# Designing a minibinder for a glutamine amidotransferase domain

The target is a glutamine amidotransferase domain-containing protein from Bacteroidota.

Target sequence: MPLTVLLLDNYDSFTYMLKDYIEQHEAVCKVLRNDDLDVFNNLQLFDAIVLSPGPQAPKDAGLLMKVIEQSFQHKPILGVCLGHQAIGEFFGATLVKAAFPMHGKVDSILHTQDELFHSVPQTFSATRYHSLLLTQMPECLSVIAKSSQNEVMALKHKQLPIWGIQFHPESCQTEYGVTMIKNFLLAATPKQ

Starting minibinder: QYRYDYEISFDEAERLIREIVNDPSLSDYERYERLSALFEYAHKNFPLPERMELYPVNWVLMQ

Folding the sequences together gives this model.
């Protein structure tokens, strides 16, 4: 049976592009907005969760932090941009203003060969669109990718199947975006 | 929730993306509503290869 994925929409204009990337791997993807209480009535129906990009900060994104709180112990999670920042803050990282805000710029990303990056060259180009960055990463999170300026670009929880990426895999200017989404979905699939 | 209740061709969808991004009269919320609805329309009405060609137009939205 195909993996059923919740895509939590943080009012991101590009949510349906990310949905297409998820669906390319034979997953069933349901989009619900971050202020839709039906998310909580239906959490048990989803095998995995993807947290979309969005404006502002995680504290401003409806029920985003509550969704993480209610699902992190039992569901694989991938956070993208705002979603990455929300995961980091939830586990104790500090969100700060970036020295150089990015508005659709392509940058070079170096990764640590985490399973999220299987079949992705260790250095690749990705689109960045954010003014905030995670710092002061807690012991329970690993930094699995960085920018050329040593900024945190991806995270992994050391014990739980939870990833975040600060860049936009759904951008046409991001190399291997479909591959990284596939790698998350494979990691989210039960091994039985 | 904003909806497109008329038929939109691929060429019209491309033009609408550029117009919505560049319309100074729209709030951030209004811009989100129109773009999200347009890409949902494309998901429902264009085959995958065709709607994936709309994604390069989005570079304007990322600047």
């Amino acid at each position: 049976m195909p993996l059923t994925v919740l895509l939590l929409d943080n009012y991101d204009s590009f949510t349906y592009m990310l949905k297409d990337y998820i669906e390319q791997h034979e997953a069933v993807c349901k989009v619900l907005r971050n202020d839709d209480l039906d998310v909580f009535n239906n959490l048990q129906l989803f095998d995995a969760i993807v947290l979309s990009p969005g404006p502002q900060a995680p504290k401003d994104a409806g029920l985003l932090m509550k969704v993480i709180e209610q699902s992190f112990q039992h569901k694989p999670i991938l956070g993208v941009c705002l979603g990455h920042q929300a995961i980091g803050e939830f586990f104790g990282a500090t969100l700060v203003k970036a020295a150089f805000p990015m508005h659709g710029k392509v940058d070079s990303i170096l990764h640590t060969q985490d399973e999220l990056f299987h079949s992705v060259p260790q250095t690749f180009s990705a689109t960045r669109y954010h003014s905030l960055l995670l710092t002061q990463m807690p012991e329970c999170l690993s930094v699995i990718a960085k920018s050329s300026q040593n900024e945190v670009m991806a995270l992994k929880h050391k014990q739980l199947p939870i990833w975040g990426i600060q860049f936009h895999p759904e951008s046409c200017q991001t190399e291997y975006g479909v591959t990284m989404i596939k790698n998350f979905l494979l990691a989210a699939t039960p091994k039985q | 929730q904003y909806r497109y209740d008329y038929e939109i061709s691929f060429d019209e969808a491309e033009r609408l993306i550029r117009e919505i991004v560049n319309d100074p009269s729209l709030s951030d919320y209004e811009r989100y509503e129109r773009l999200s609805a347009l890409f949902e329309y494309a998901h429902k009405n264009f085959p995958l290869p065709e709607r994936m060609e709309l994604y390069p137009v989005n570079w304007v939205l990322m600047q």

All structures and binding changes here are computer predictions, and none is a laboratory measurement.

## Helices 2 and 3, facing the target's R33 and D20

Problem: Would ordering the R51H variant give us a better binder than the starting design?

Solution: No, it is predicted to be a far worse one. The binder's R51, in helix 3, lies against the target's D20 and forms a salt bridge with it. Histidine is shorter and mostly uncharged at neutral pH, so it probably cannot replace that pairing. The variant cannot be placed reliably on the target, and the starting design remains the current lead.

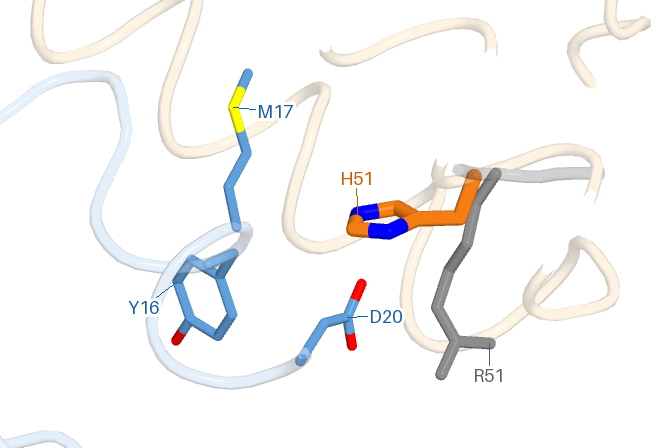
R51H, laid onto the earlier design's pose, is shown near the target's Y16, M17 and D20, with the old side chain gray, the new one orange and target residues blue. The close-ups each come from a single predicted structure, whose polar contacts are dashed; the text follows the consensus of the predictions, so the two can differ.

Problem: What is the verdict on Y32K, in helix 2: tighter, looser or the same binding?

Solution: Much looser, by prediction. The binder's Y32 hydrogen-bonds to the target's D9 and R33 and rests against its Y11, D12, S13 and R33. Lysine gives up the ring and the hydroxyl that likely make so many contacts possible. No dependable binding arrangement emerges, and Y32 stays.

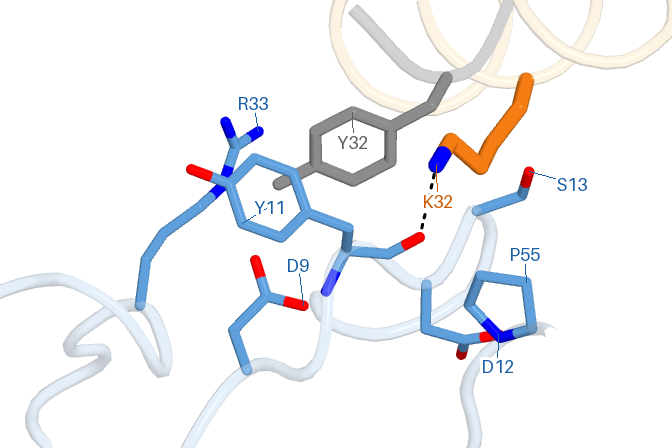
Y32K is shown with the target's D9, Y11, D12, S13, R33 and P55.

Problem: Does E33K, in helix 2, favor binding or disfavor it?

Solution: The prediction is that it disfavors it. The binder's E33 forms a salt bridge with the target's R33, whereas K33 finds no lasting partner. The binder's Q1, Y32 and F39 also lose touch with the target's R33, S13 and M17, respectively. Turning an attractive charge into a repulsive one plausibly loosens the neighborhood, and the mutation is dropped.

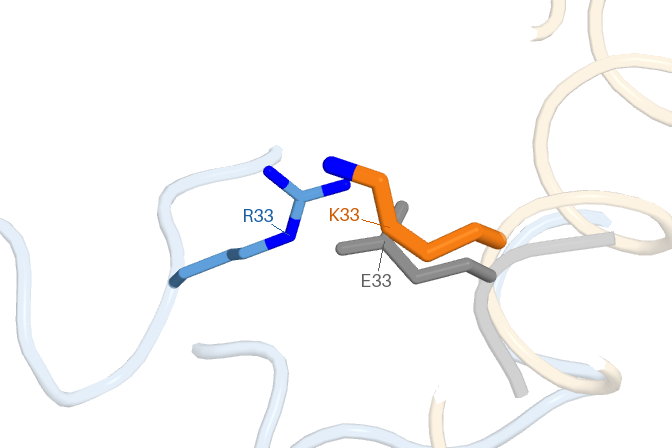
E33K is shown with the target's R33.

Problem: How does the L48I variant stack up against the current lead?

Solution: It is roughly level in predicted binding. The binder's L48, in helix 3, leans on the target's D20 and Q24, while isoleucine, branched closer to the backbone, makes no consistent contact. That light touch apparently contributes little. With nothing gained, L48 stays.

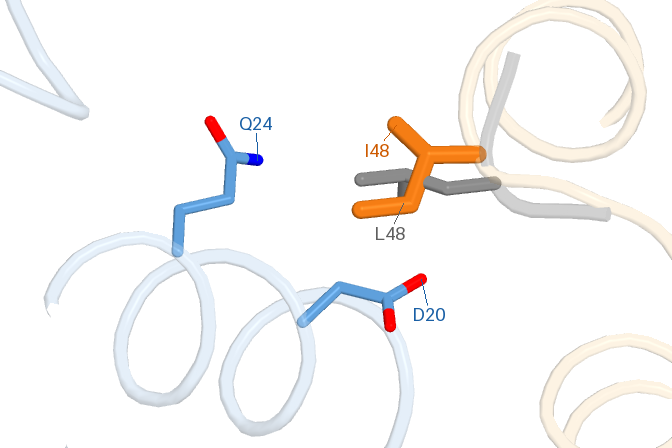
L48I is shown with the target's D20 and Q24.

Problem: Would ordering Y55E get us a better binder than we have now?

Solution: No, we should expect a worse one. The binder's Y55, in helix 3, covers the target's M17 and D20 and hydrogen-bonds to D20. Glutamate removes the ring and brings a negative charge toward that aspartate, and either change could hurt. The variant's position on the target is uncertain, and we keep the tyrosine.

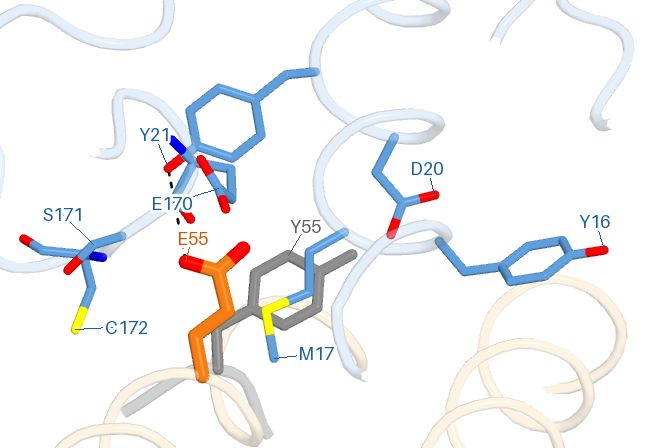
Y55E is shown with target residues including Y16, M17, D20 and Y21.

Problem: Is binding tighter, looser or the same with R51T?

Solution: It is predicted to be far looser, and the variant is discarded. Threonine has neither the length nor the charge for the binder's salt bridge to the target's D20, and again no trustworthy complex emerges. Two different replacements now suggest that this site needs a long, positive side chain.

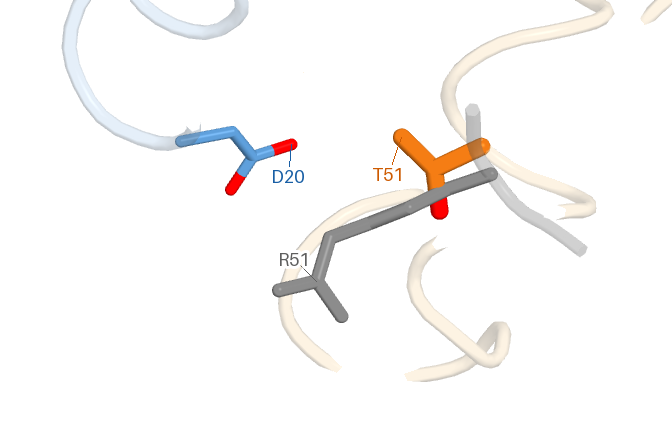
R51T, laid onto the earlier design's pose, is shown with the target's D20.

## The C-terminal part of helix 3

Problem: Does M62Y favor binding or disfavor it?

Solution: Neither, the prediction suggests. The binder's M62 nestles against the target's F14 and Y129, and tyrosine keeps only the F14 contact. Either large side chain seems able to cover that aromatic surface adequately. The current lead is unchanged.

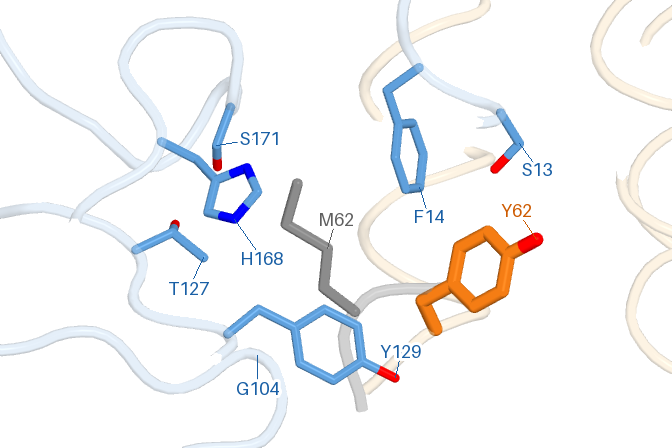
M62Y is shown with target residues including F14, T127 and Y129.

Problem: Where does the P56D variant stand against the current lead?

Solution: It is ahead in predicted binding and becomes the current lead. Proline and aspartate both touch the target's C172, so the direct contact does not explain the gain. Elsewhere, the binder's W59 gains a hydrogen bond to the backbone of the target's E170, while the binder's N58 leaves the target's F14. The binder's R51 packs less against the target's D20 but keeps its salt bridge. Proline cannot donate a backbone hydrogen bond, so removing it may let helix 3 settle into a better shape.

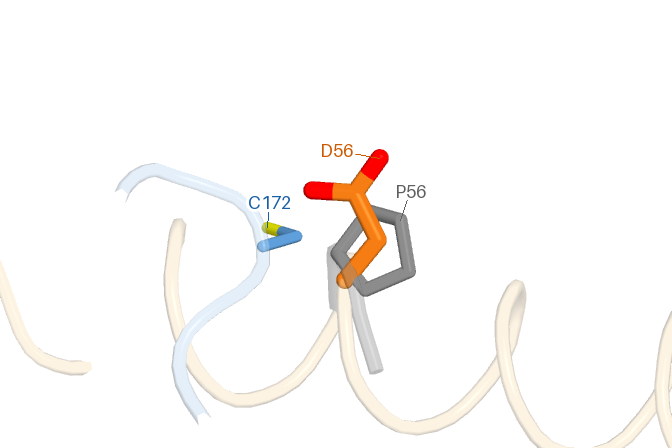
P56D is shown with the target's C172.

## The target's Y11 loop and Y16–D20 helix

Problem: With D56 in place, would ordering Y32K give us a better binder?

Solution: No, the computed result is a worse one. The binder's Y32 hydrogen-bonds to the target's D9 and R33 and lies against its Y11, D12 and R33, whereas K32 merely grazes the target's S13 and P55. A new hydrogen bond from the binder's H43 to the target's D20 does not make up the difference. Although there are acids nearby, lysine pairs with none of them, and it is set aside again.

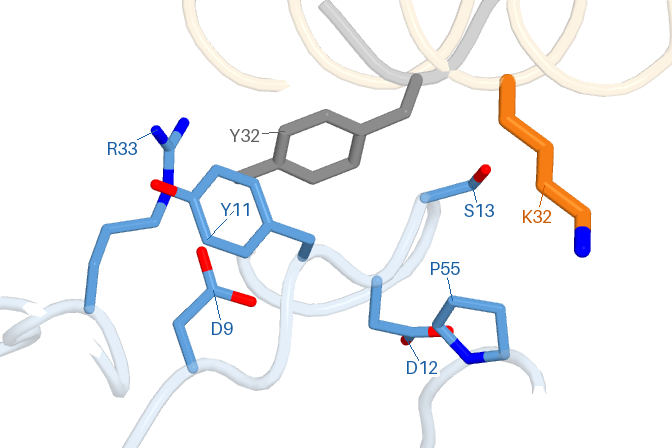
Y32K is shown with the target's D9, Y11, D12, S13, R33 and P55.

Problem: What about Y32L: tighter, looser or the same?

Solution: Far looser is the prediction, so Y32 stays. In place of the tyrosine's network, L32 makes only a backbone hydrogen bond to the target's S13. The binder also loses the salt bridge from E33 to the target's R33, and the contact from L48 to the target's Q24. A hydrophobic side chain alone does not seem to be enough here.

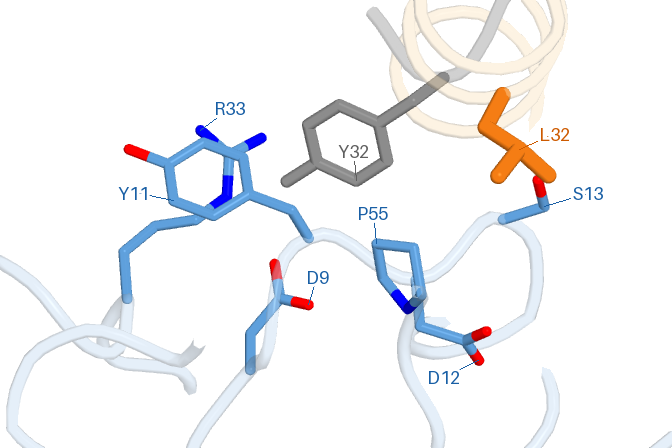
Y32L is shown with the target's D9, Y11, D12, S13, R33 and P55.

Problem: In the current lead, which carries D56, does R51H favor binding or disfavor it?

Solution: It strongly disfavors predicted binding and is rejected. The binder's R51 now contributes just its salt bridge to the target's D20, yet with histidine the complex again has no reliable arrangement. This points to the charge pair, more than packing, as the likely value of the arginine.

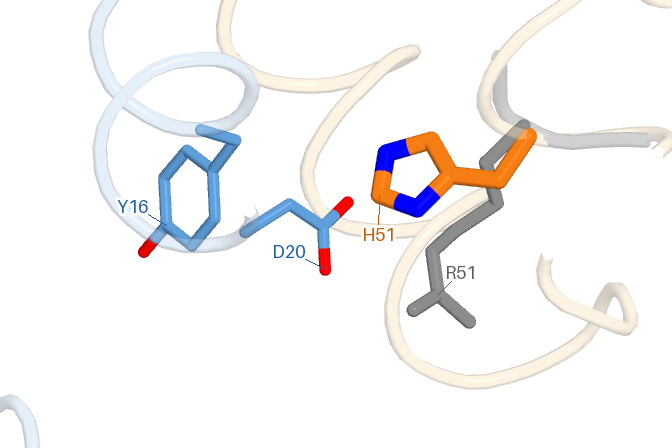
R51H, laid onto the earlier design's pose, is shown with the target's Y16 and D20.

Problem: How does the Y29R variant compare with the current lead?

Solution: It is predicted to come out ahead, and it takes over as the current lead. The binder's Y29, in helix 2, only rests against the target's Y11. Arginine keeps that contact and adds a hydrogen bond to Y11, which may outweigh the cost of approaching the target's positively charged R33. The binder's N58 also regains the target's F14. Hydrogen bonds from the binder's E40 to the target's Y16 and from the binder's W59 to the target's E170 backbone disappear, so neither looks essential.

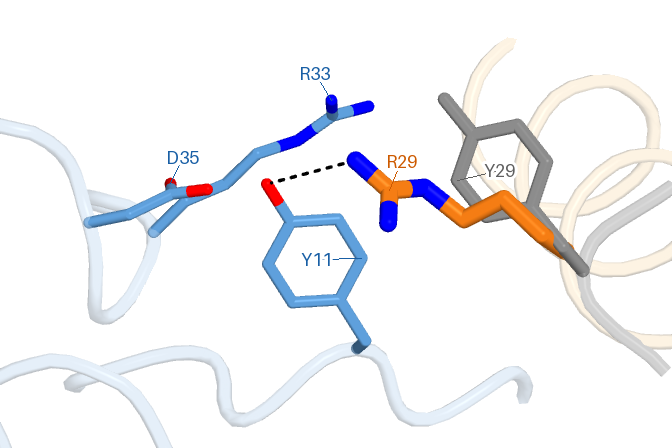
Y29R is shown with the target's Y11, R33 and D35.

Problem: Would an order for F39D bring us a better binder?

Solution: No, the expected binding is far worse, and F39 is retained. Both phenylalanine and aspartate at this helix 2 position touch the target's Y16, but the binder's Y55 loses its hydrogen bond to the backbone of that residue. A small, charged group is probably costly to bury where a ring sat. A contact can survive while its chemistry becomes unsuitable.

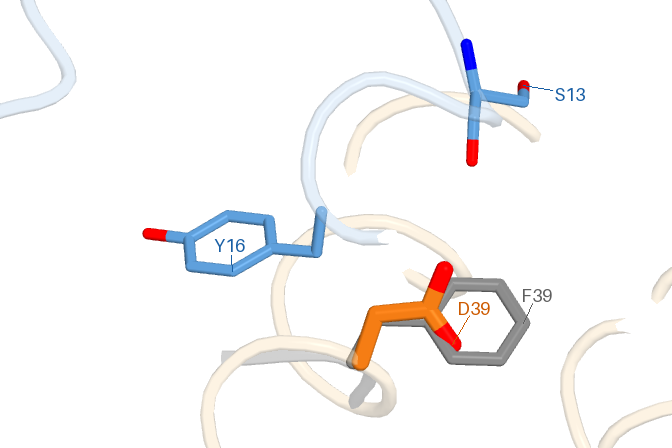
F39D is shown with the target's S13 and Y16.

## Around the target's Y21, F14 and D12

Problem: What is the verdict on M52F, in helix 3: tighter, looser or the same?

Solution: About the same, as modelled. Methionine and phenylalanine both sit against the target's Y21, and the binder's Y32 picks up a contact with the target's S13. The site seems to accept either hydrophobic side chain without rewarding the ring, so M52 stays.

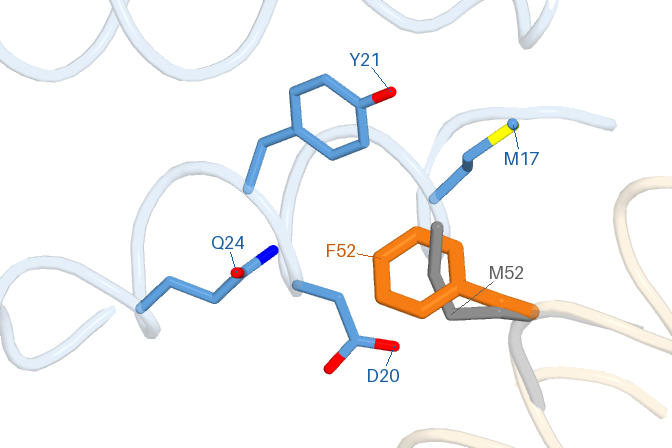
M52F is shown with the target's M17, D20, Y21 and Q24.

Problem: Does N58L, in helix 3, help binding or hinder it?

Solution: It is predicted to help, and the variant becomes the current lead. The binder's N58 touches the target's F14, while leucine reaches both F14 and S13. Leucine is similar in size but has no amide to strip of water, which likely suits an aromatic neighbor. It also fits helices more readily than asparagine does.

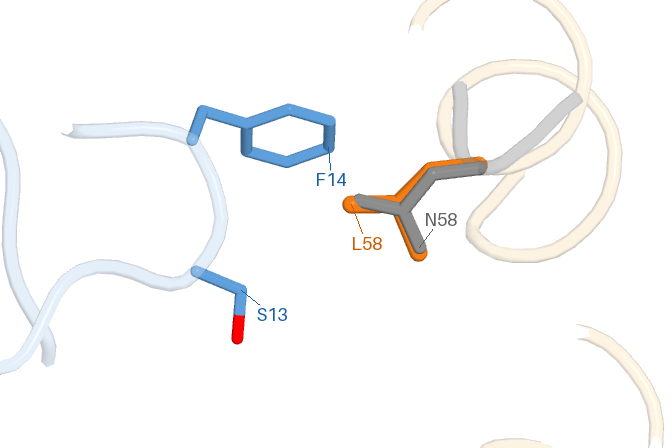
N58L is shown with the target's S13 and F14.

Problem: How does the Y32V variant stack up against the current lead?

Solution: It falls behind in predicted binding and is not kept. Valine still touches the target's Y11 and D12, but loses the tyrosine's packing and hydrogen bonds with the target's D9 and R33. The binder's L58 and M62 also let go of the target's S13 and F14. New contacts from the binder's S36, F39 and M62 to the target's R33, M17 and Y129, respectively, do not compensate. Like lysine and leucine, valine lacks the hydroxyl-tipped ring that this site appears to prefer.

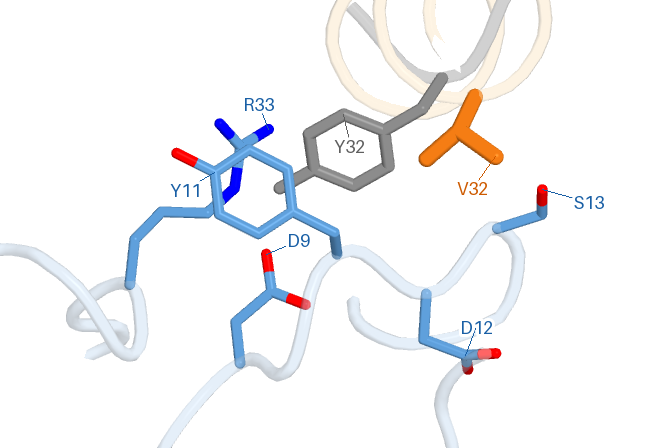
Y32V is shown with the target's D9, Y11, D12, S13 and R33.

## What this target wants from a binder

The best design carries Y29R, P56D and N58L. It is predicted to bind far better than the starting design, with a confidently modelled interface.

Final minibinder: QYRYDYEISFDEAERLIREIVNDPSLSDRERYERLSALFEYAHKNFPLPERMELYDVLWVLMQ

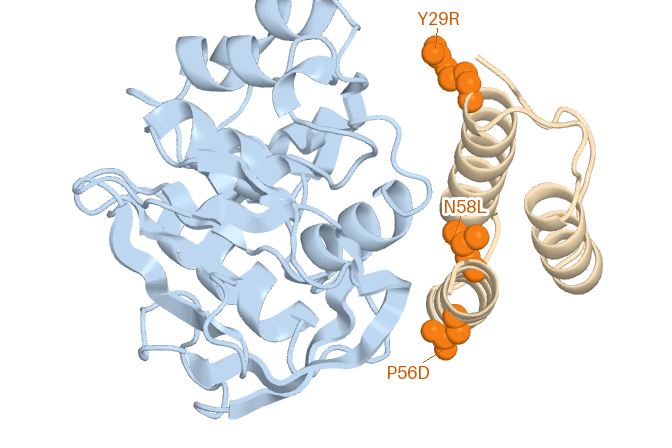
The final complex shows the target in pale blue and the binder in pale orange, with side chains that differ from the start as orange spheres.

The predictions favor two anchors on the binder: tyrosine at 32, bonding to the target's D9 and R33, and arginine at 51, paired with the target's D20. Every replacement tried at either position weakens predicted binding. They also favor glutamate at binder position 33, opposite the target's R33, and aromatic side chains at 39 and 55, against the target's Y16, M17 and D20.

Around that core, the predictions prefer a binder with arginine at 29 to hydrogen-bond with the target's Y11, aspartate over proline at 56, and leucine at 58 beside the target's F14. Binder positions 48, 52 and 62 tolerate the hydrophobic or aromatic swaps tried. The binder's W59 makes broad contact with the target, including F14, M17 and H168, but its importance is untested.

The changes to avoid, on these predictions, are putting acids in place of the binder's rings at 39 and 55, reversing its charge at 33, and trading either anchor for a side chain that cannot make the same polar contacts.